# Fitting an antibody Fv to a cellobiose-specific IIB protein

The binder covers a surface of helices, strands and loops on the cellobiose-specific IIB component of the PTS system from Entomoplasmatales. Its heavy domain (VH) faces a largely charged patch near the target's N-terminus and an acidic helix end, while its light domain (VL) lies over small, polar and hydrophobic side chains alongside.

Target sequence: MKKILLCCSAGFSTSVLVEKMYNWFDDNDIDVRLEAVPLAQVKSIVTEWDMVLIAPQMAYAINEIKALTDKPVAAIPAAIYQNGSGKEVAELAMSLYK

Starting Fv: VH: EVQLEQSGAELMKPGASVKISCKATGYIFLFRSSEWIKQRPGHSLEWIGEIYVGDGETYYNEKVKGKVTFTADASSNTAYMQLSSLTSEDSAVYYCARWYRSNLYWGQGTTLTVSS VL: DIELTQSPATLSVTPGDSVSLSCRASQSVFFNLHWYQQKSHESPRLLIKYAPLRTSGIPSRFSGSGSGTDFTLSINSVETEDFGVYFCQQNMGIKGTFGGGTKLDIK

This is the structural model for those sequences.
């Protein structure tokens, strides 16, 4: 089971993105735990997670988050985030696993 | 259609153990957790924990440590919950549930009655 | 642990009334809050997920709102089939917790 943390700001579009990502993972038989959290909460939980994806609005925090974990940390390109592309964000996540 | 079928009602004495099963049929999705939820009469839903049927990874509510054990059989897509050292406080309906494509599918529930 | 407090415990209404059910979290759950309906002798049914997202097949008279600690389930023009118990659930992190429920009764 893959544990993916999404660091983002609150909003309806983020709820939709999470749902679309889960749908893509289910369609591809990939077992995941995906959770969206604000930046302030990342520090307290990041050690339990296998990777962190960062919404483009939070990209300034990437080095701070990389300092908290030895797991992959990547910013989501603005284009795929703004389009709400669950497939492309899920594919980004999968590309970070070895 | 996706269905979760739970084992039938159980009438048990205090101190016994019981094992409840939850089998997924229809479209088989081995890769999502089986969630277990307890509901005592007149009470809210209580999350017991989860097991990932594919790899056997388990997570338990701290309140049920030592009481509950999850197991799974991936070949039959079946999750199991064993309760030990039964007391009257274990009398409840027990549900299993699984997420698939933004829906949560529930089993029909298994009623456990523990009476002296 | 994150505690969810639902209010009121019971709400008595006449069909056609509009109602709002409250769920308050002891600490922020962001938008990771879900609403369930349970009718007598039935398994719960997922109504609303991730705060505002209606599950497929749920009538548009049901809506969810809120984020952080304060969440609301609204039912516009209650129908006789809507009576039952409503639970909120958070699943931020691995451990999920449920609120105590709000019983929607006929007046």
């Amino acid at each position: 089971m893959k544990k993916i943390l999404l660091c983002c700001s609150a909003g309806f579009s983020t709820s939709v993105l999470v749902e679309k990502m889960y749908n893509w993972f289910d369609d591809n038989d990939i077992d995941v735990r995906l959770e969206a959290v604000p930046l302030a909460q990342v520090k307290s939980i990041v050690t339990e997670w296998d990777m962190v994806l960062i919404a483009p609005q939070m990209a300034y925090a990437i080095n701070e988050i990389k300092a908290l974990t030895d797991k992959p940390v990547a910013a989501i390109p603005a284009a795929i985030y703004q389009n709400g592309s669950g497939k492309e964000v899920a594919e980004l996540a999968m590309s970070l696993y070895k | 259609e996706v269905q979760l079928e739970q084992s039938g009602a159980e009438l048990m004495k205090p101190g016994a153990s019981v094992k409840i099963s939850c089998k997924a049929t229809g479209y088989i999705f081995l890769f999502r957790s089986s969630e277990w939820i307890k509901q005592r009469p007149g009470h809210s839903l209580e999350w017991i924990g989860e097991i990932y049927v594919g790899d056997g990874e388990t997570y338990y509510n701290e309140k049920v440590k030592g009481k509950v054990t999850f197991t799974a059989d991936a070949s039959s897509n079946t999750a199991y919950m064993q309760l030990s050292s039964l007391t009257s406080e274990d009398s409840a309906v027990y549900y299993c549930a699984r997420w698939y494509r933004s829906n949560l599918y529930w089993g029909q529930g298994t009623t456990l009655t523990v009476s002296s | 642990d994150i505690e969810l407090t639902q209010s009121p415990a019971t709400l008595s209404v006449t069909p056609g009334d509009s109602v709002s059910l409250s769920c308050r979290a002891s600490q922020s759950v962001f938008f990771n809050l879900h609403w369930y309906q349970q009718k007598s002798h039935e398994s719960p049914r997922l109504l609303i997920k991730y705060a505002p997202l209606r599950t497929s097949g749920i009538p548009s008279r049901f809506s969810g709102s809120g984020s952080g600690t304060d969440f609301t389930l609204s039912i516009n023009s209650v129908e006789t089939e809507d009576f039952g118990v409503y639970f909120c659930q958070q699943n931020m992190g691995i451990k999920g917790t449920f609120g105590g429920g709000t019983k929607l009764d006929i007046k």

Numbering runs sequentially along each chain rather than following an antibody scheme. Binder residues carry the prefix VH or VL, and unprefixed residues belong to the target. Structures and outcomes are computed, not measured: each effect rests on a prediction model's score for the interface. Every candidate is made from, and compared with, the best design so far, called the working design.

## 1. VL M92Y

VL M92Y leaves predicted binding about the same. In CDR-L3, the methionine packs against E35, V37 and Q41. Tyrosine keeps V37 and Q41 and adds a hydrogen bond to Q41, but gives up E35. The exchange appears even, and methionine stays.

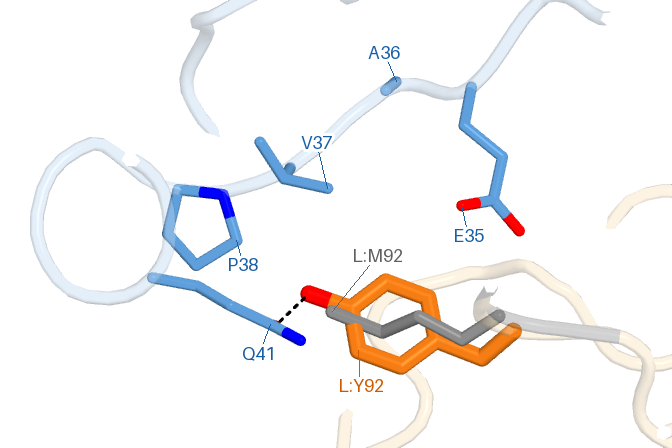
VL M92Y near E35, V37 and Q41, with the old side chain gray, the new one orange and target residues blue. Here and below, any dashes link polar atoms that lie close in one sampled model; the text counts only contacts that most of the models share.

## 2. VH S102M

With VH S102M, the score shows no clear difference. The CDR-H3 serine touches E19 and hydrogen bonds to N23, whereas methionine lies against E19 and Y22. Packing on an aromatic ring plausibly offsets the lost polar bond. The swap is not adopted.

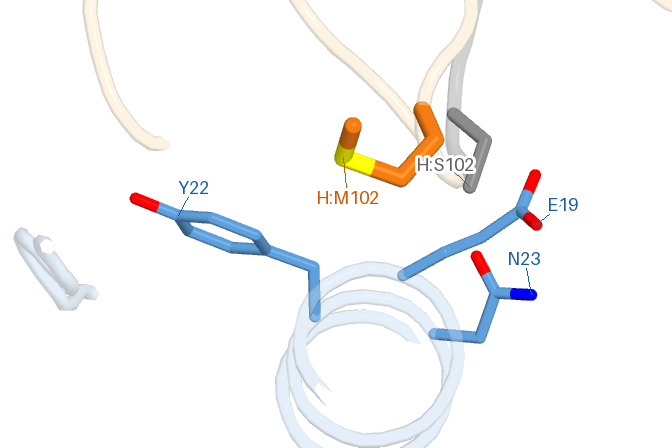
VH S102M beside E19, Y22 and N23.

## 3. VL Y50N

VL Y50N brings a large predicted loss. This CDR-L2 tyrosine rests on V18 and Y22 and makes a backbone hydrogen bond with S15. The variant cannot be placed reliably on the target, so its contacts are unknown. A short, polar amide probably cannot cover this hydrophobic stretch of helix as the ring does. Tyrosine is retained.

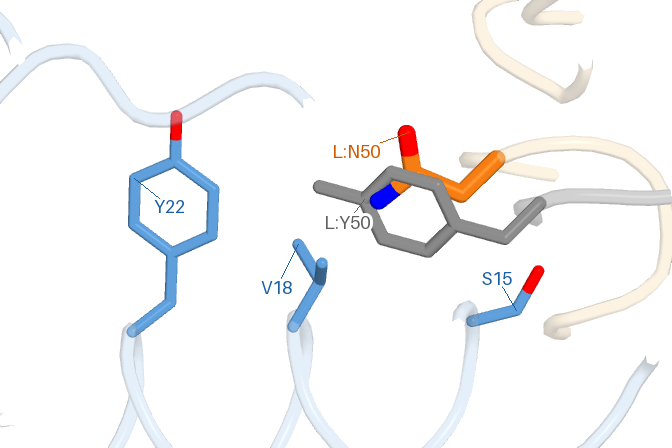
VL Y50N with S15, V18 and Y22.

## 4. VH F31H + VH Y52W

VH F31H + VH Y52W is predicted to improve binding. In CDR-H1, histidine keeps the phenylalanine's contact with D29 but loses D31. In CDR-H2, tryptophan extends the tyrosine's packing from M1 and D31 to V32 and R33. Elsewhere, VH S102 gains a backbone hydrogen bond with N23, and VL P52 reaches S15.

A broader ring and a more polar neighbor for an aspartate could each help, but their shares cannot be separated. Both enter the working design.

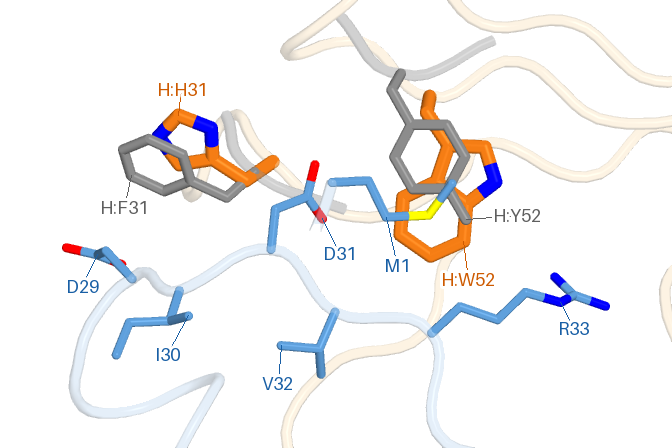
VH F31H + VH Y52W among M1, D29, D31, V32 and R33.

## 5. VH E57D

VH E57D has no appreciable effect on predicted binding. In the current model, this CDR-H2 glutamate only grazes M1 and K3, and the shorter aspartate only grazes M1. There seems to be little to lose by shortening it. Glutamate remains.

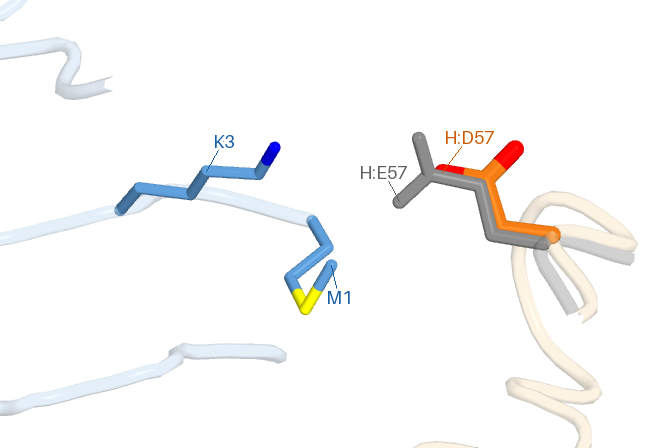
VH E57D next to M1 and K3.

## 6. VH R32Q + VH D55N + VL G93S

VH R32Q + VH D55N + VL G93S is far inferior by the score, and the model settles on no trustworthy complex. In the working design, VH R32 in CDR-H1 packs against Y22 and forms a salt bridge with D26. VH D55 in CDR-H2 hydrogen bonds to the M1 backbone, and the backbone of VL G93 in CDR-L3 bonds with E35.

Neutral glutamine cannot form the salt bridge, which makes it a reasonable suspect, but any of the swaps could be responsible. None is kept.

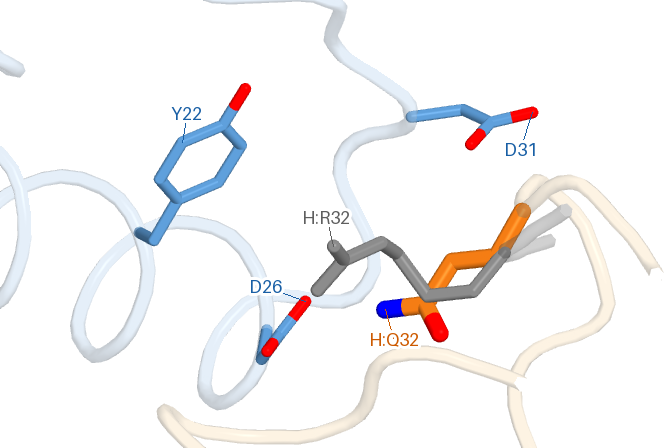
VH R32Q near Y22, D26 and D31, with the variant superimposed on the earlier design's pose.

## 7. VH W52K

Predicted binding is stronger with VH W52K. Lysine trades the tryptophan's packing on M1, D31, V32 and R33 for a salt bridge with D31. VH R32 also loses its packing on Y22 and D26, and VH E50 its salt bridge with R33. A gain despite these losses suggests that positive charge is valuable beside this acidic loop. Lysine is carried forward.

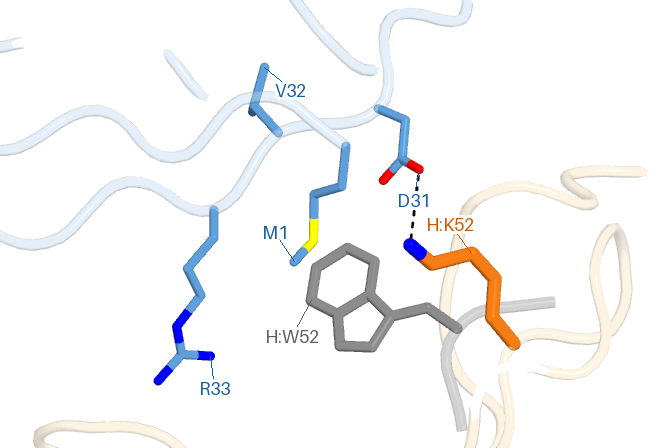
VH W52K with M1, D31, V32 and R33.

## 8. VL F31I

VL F31I is predicted to strengthen binding. The CDR-L1 phenylalanine contacts A10, T14, S15, V18 and A36, while isoleucine keeps just A10, T14 and A36. The contacts alone do not explain the gain, though a compact hydrophobic side chain may sit more comfortably among these small residues. Isoleucine joins the working design.

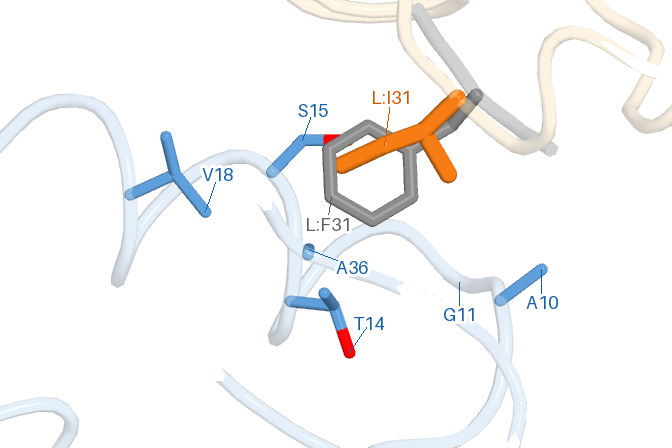
VL F31I surrounded by A10, T14, S15, V18 and A36.

## 9. VH K52W + VH G54R + VH S102M + VL N91H

VH K52W + VH G54R + VH S102M + VL N91H yields a predicted gain. Tryptophan gives up the lysine's salt bridge and again packs on M1, D31 and V32. Nearby in CDR-H2, arginine replaces a glycine that made no lasting contact, forming salt bridges with D29 and D31 and a hydrogen bond to the D29 backbone. VH M102 exchanges serine's hydrogen bonds with E19 and N23 for packing on Y22, still touching E19. VL H91 in CDR-L3 brushes E35, where asparagine had no steady partner.

Around them, VH E50 regains R33 and both VH D55 and VH Y59 engage M1, while VL K49 loses packing on E19 and VL G93 its bond with R33.

One reading is that arginine now supplies the positive charge, freeing VH position 52 for packing. No swap is isolated here, although VH S102M was neutral in an earlier background. All four are kept.

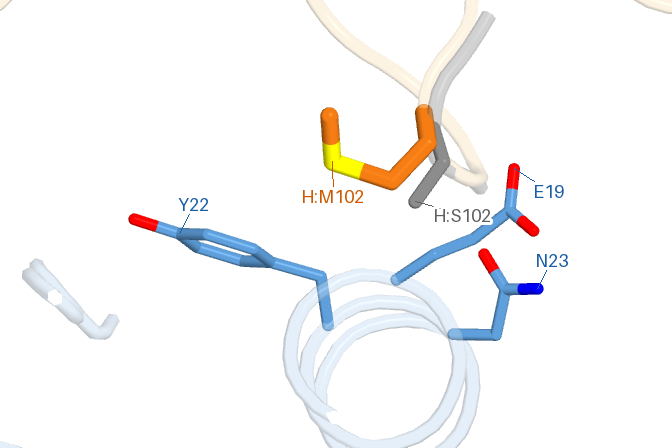
VH S102M against E19, Y22 and N23.

## 10. VH E50Y + VH M102K + VL F30M + VL I31T

VH E50Y + VH M102K + VL F30M + VL I31T is predicted to impair binding severely, and no dependable binding geometry emerges. The swaps remove the glutamate paired with R33, the methionine on E19 and Y22, and two hydrophobic CDR-L1 residues. Of these, VL F30 spans C8, S9, A10, A36, V37 and P38, and VL I31 touches A10, T14 and A36. Disturbing that broad patch may be costly, but the cause cannot be assigned. The working design stands.

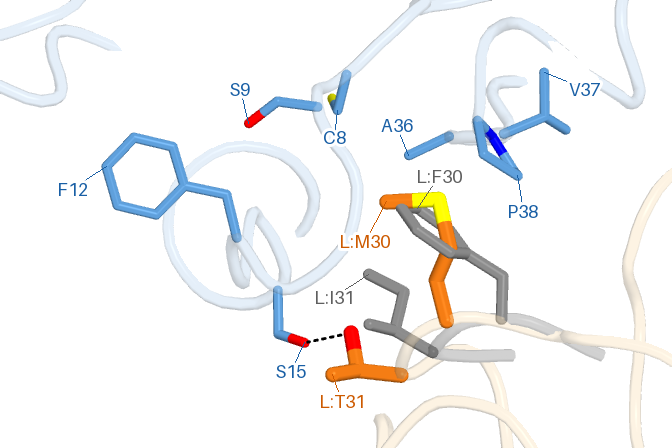
VL F30M + VL I31T near C8, S9, S15, A36, V37 and P38.

## 11. VL M92T + VL G93N + VL I94F

VL M92T + VL G93N + VL I94F, a run of CDR-L3 swaps, is superior by the score. Threonine drops methionine's packing on Q41 and only skims R33 and E35. Asparagine preserves the backbone hydrogen bond with E35 while adding packing on I45 and a hydrogen bond to W49. Phenylalanine lies against K3, R33 and W49, where isoleucine scarcely reached R33.

VH E57 and VH Y59 also bond with K3, and the VL S28 backbone with Q41, though the VH E50 salt bridge disappears. The wider reach toward W49 plausibly helps, since an aromatic ring suits both tryptophan and long basic side chains. The three swaps go forward together.

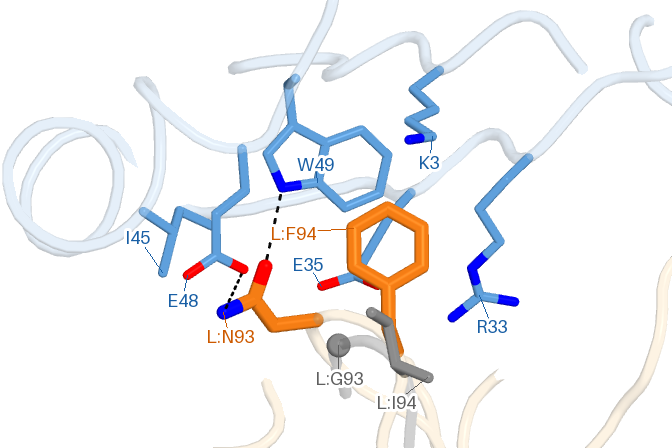
VL G93N + VL I94F with K3, R33, E35, I45 and W49.

## 12. VH R101K

VH R101K is level with the working design by the score. In CDR-H3, lysine reproduces the arginine's packing on N23, backbone hydrogen bond with D26 and salt bridge with D27. Either positive side chain appears to serve, and arginine stays.

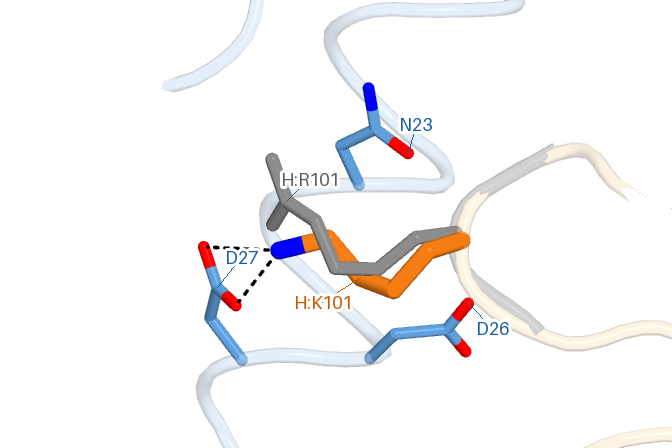
VH R101K facing N23, D26 and D27.

## 13. VH R101K + VL P52V

Predicted binding changes little with VH R101K + VL P52V. Lysine again holds D26 and D27, this time without packing on N23. In CDR-L2, valine keeps the proline's contact with F12 but loses S15. The lost contacts appear dispensable, and neither swap is taken up.

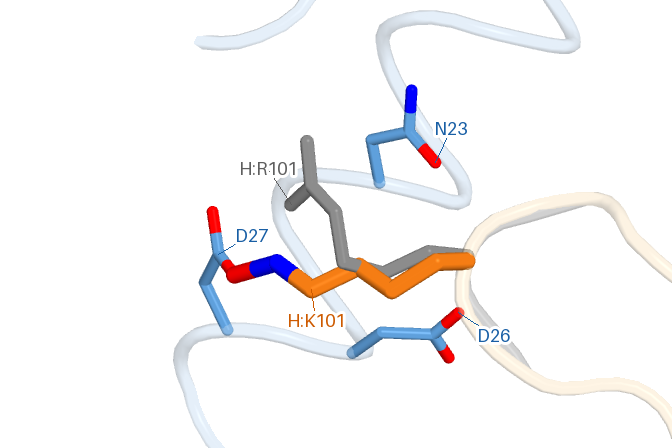
VH R101K alongside N23, D26 and D27.

## 14. VH I28N

VH I28N gives neither a predicted gain nor a loss. Isoleucine and asparagine both lack a stable target contact at this CDR-H1 position, which probably explains why the change in polarity goes unnoticed. The working design is unchanged.

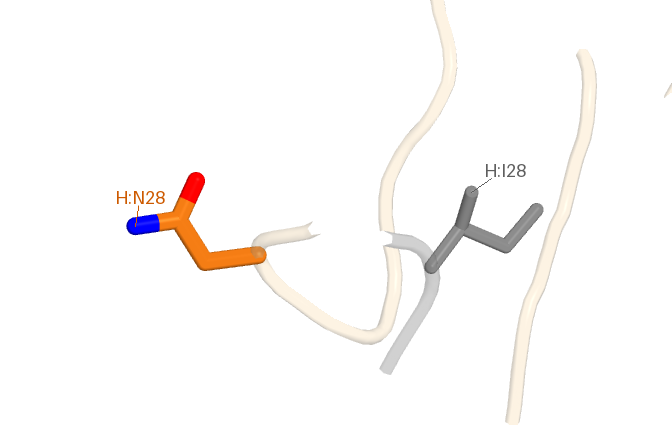
VH I28N, with the old binder superimposed on the new pose and no target residue near enough to draw.

## 15. VH R54L + VH Y59H + VL N93I

Predicted binding is weaker with VH R54L + VH Y59H + VL N93I. Leucine loses the arginine's bonds to D29 and D31, and only grazes the latter. Histidine in CDR-H2 gives up the tyrosine's contacts with M1 and K3. Isoleucine keeps the E35 backbone bond and packs on E35 and I45, but cannot hydrogen bond to W49.

VH W52 gains a bond to D31 but leaves V32, while VL S28 releases Q41 and VL H91 its packing on R33. Every swap removes a polar interaction, so the cost may be shared. The candidate is set aside.

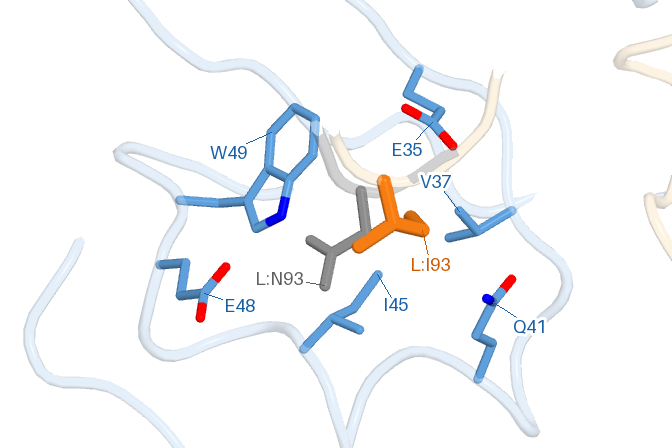
VL N93I near E35, I45 and W49.

## 16. VH Y100L

VH Y100L makes little difference to predicted binding. The CDR-H3 tyrosine packs against D26, which leucine hardly reaches, and VH H31 also slips off D29. These contacts seem to contribute little. Tyrosine remains.

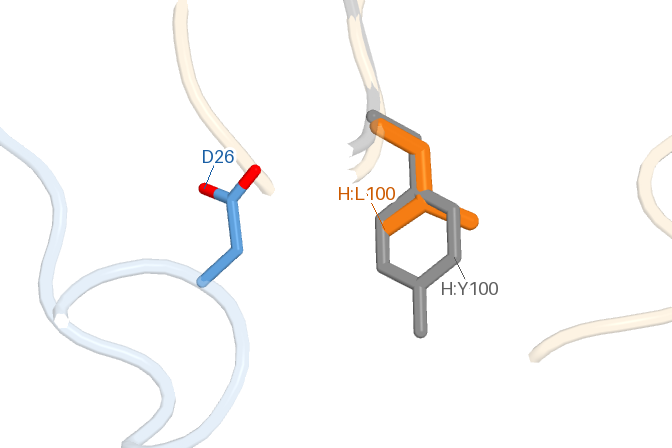
VH Y100L beside D26.

## 17. VH L30Y + VL L53I + VL N93T

VH L30Y + VL L53I + VL N93T is predicted to weaken binding. Tyrosine loses the faint contacts of the CDR-H1 leucine with D29 and D31. In CDR-L2, VL L53 lies along F12, S15, V16 and E19, but isoleucine, branching closer to the backbone, reaches only F12 and S15. Threonine adds a hydrogen bond to E35 but abandons I45 and W49. Reduced coverage at either VL site could explain the loss, and the swaps are discarded.

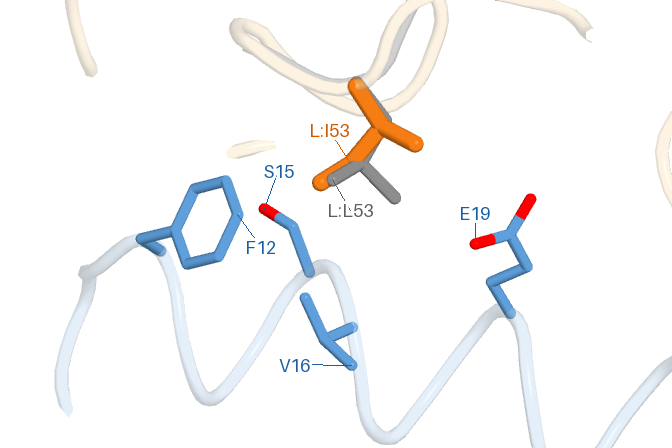
VL L53I along F12, S15, V16 and E19.

## 18. VH F29N + VL S28R + VL F30Y + VL K49L

VH F29N + VL S28R + VL F30Y + VL K49L results in a predicted loss. In CDR-H1, asparagine keeps only a marginal contact with D29, where phenylalanine also brushed D26. Arginine in CDR-L1 loses the serine's backbone hydrogen bond with Q41, and leucine removes the framework lysine's salt bridge with E19. Tyrosine retains most of the VL F30 packing and adds hydrogen bonds to the backbone of C8, S9 and A10.

The lost interactions may outweigh the new ones, or burying the hydroxyl may carry its own cost. Nothing is carried forward.

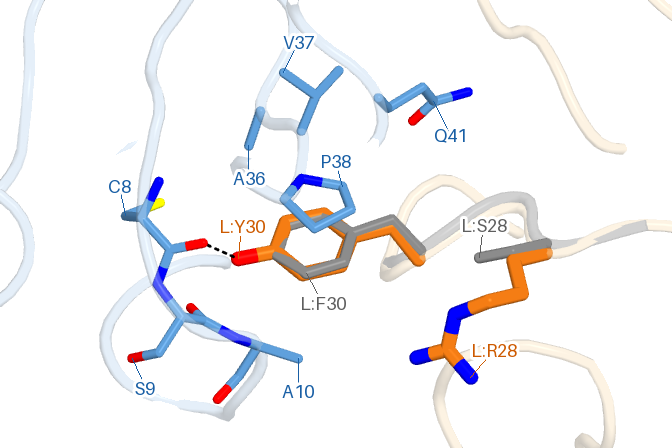
VL S28R + VL F30Y with C8, S9, A10, V37, P38 and Q41.

## The resulting design

Candidate 11 is the best overall, with a confidently modelled interface and predicted binding far stronger than at the start. It carries VH F31H + VH Y52W + VH G54R + VH S102M and VL F31I + VL N91H + VL M92T + VL G93N + VL I94F.

Final Fv: VH: EVQLEQSGAELMKPGASVKISCKATGYIFLHRSSEWIKQRPGHSLEWIGEIWVRDGETYYNEKVKGKVTFTADASSNTAYMQLSSLTSEDSAVYYCARWYRMNLYWGQGTTLTVSS VL: DIELTQSPATLSVTPGDSVSLSCRASQSVFINLHWYQQKSHESPRLLIKYAPLRTSGIPSRFSGSGSGTDFTLSINSVETEDFGVYFCQQHTNFKGTFGGGTKLDIK

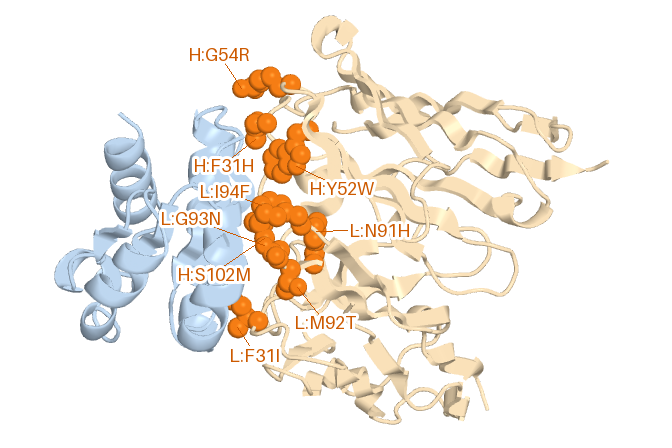
The final complex, with the target pale blue, the binder pale orange and side chains that differ from the start shown as orange spheres.

## What this target wants from a binder

The predictions favor positive charge facing the acidic patch: VH R32 at D26, arginine or lysine at VH 101 for D27, and a basic CDR-H2 residue at D31. Lysine at VH 52 can fill that last role, while the best design pairs VH R54 with packing from VH W52.

On the VL side, they favor an aromatic VL Y50 over the helix at V18 and the compact VL I31 near A10, T14 and A36. Single swaps support both choices. Evidence from grouped swaps points to VL F30 across the C8 to A10 loop and A36 to P38, VL L53 along the helix, and VL K49 opposite E19. It likewise supports a hydrogen-bonding VL N93 and an aromatic VL F94 reaching W49.

The swaps tested at VH 28, 57, 100 and 102 and VL 52 and 92 suggest some freedom there. The changes to avoid, by these predictions, are a small polar residue at VL 50 and combinations that strip away salt bridges, CDR-L1 packing or the contacts with W49.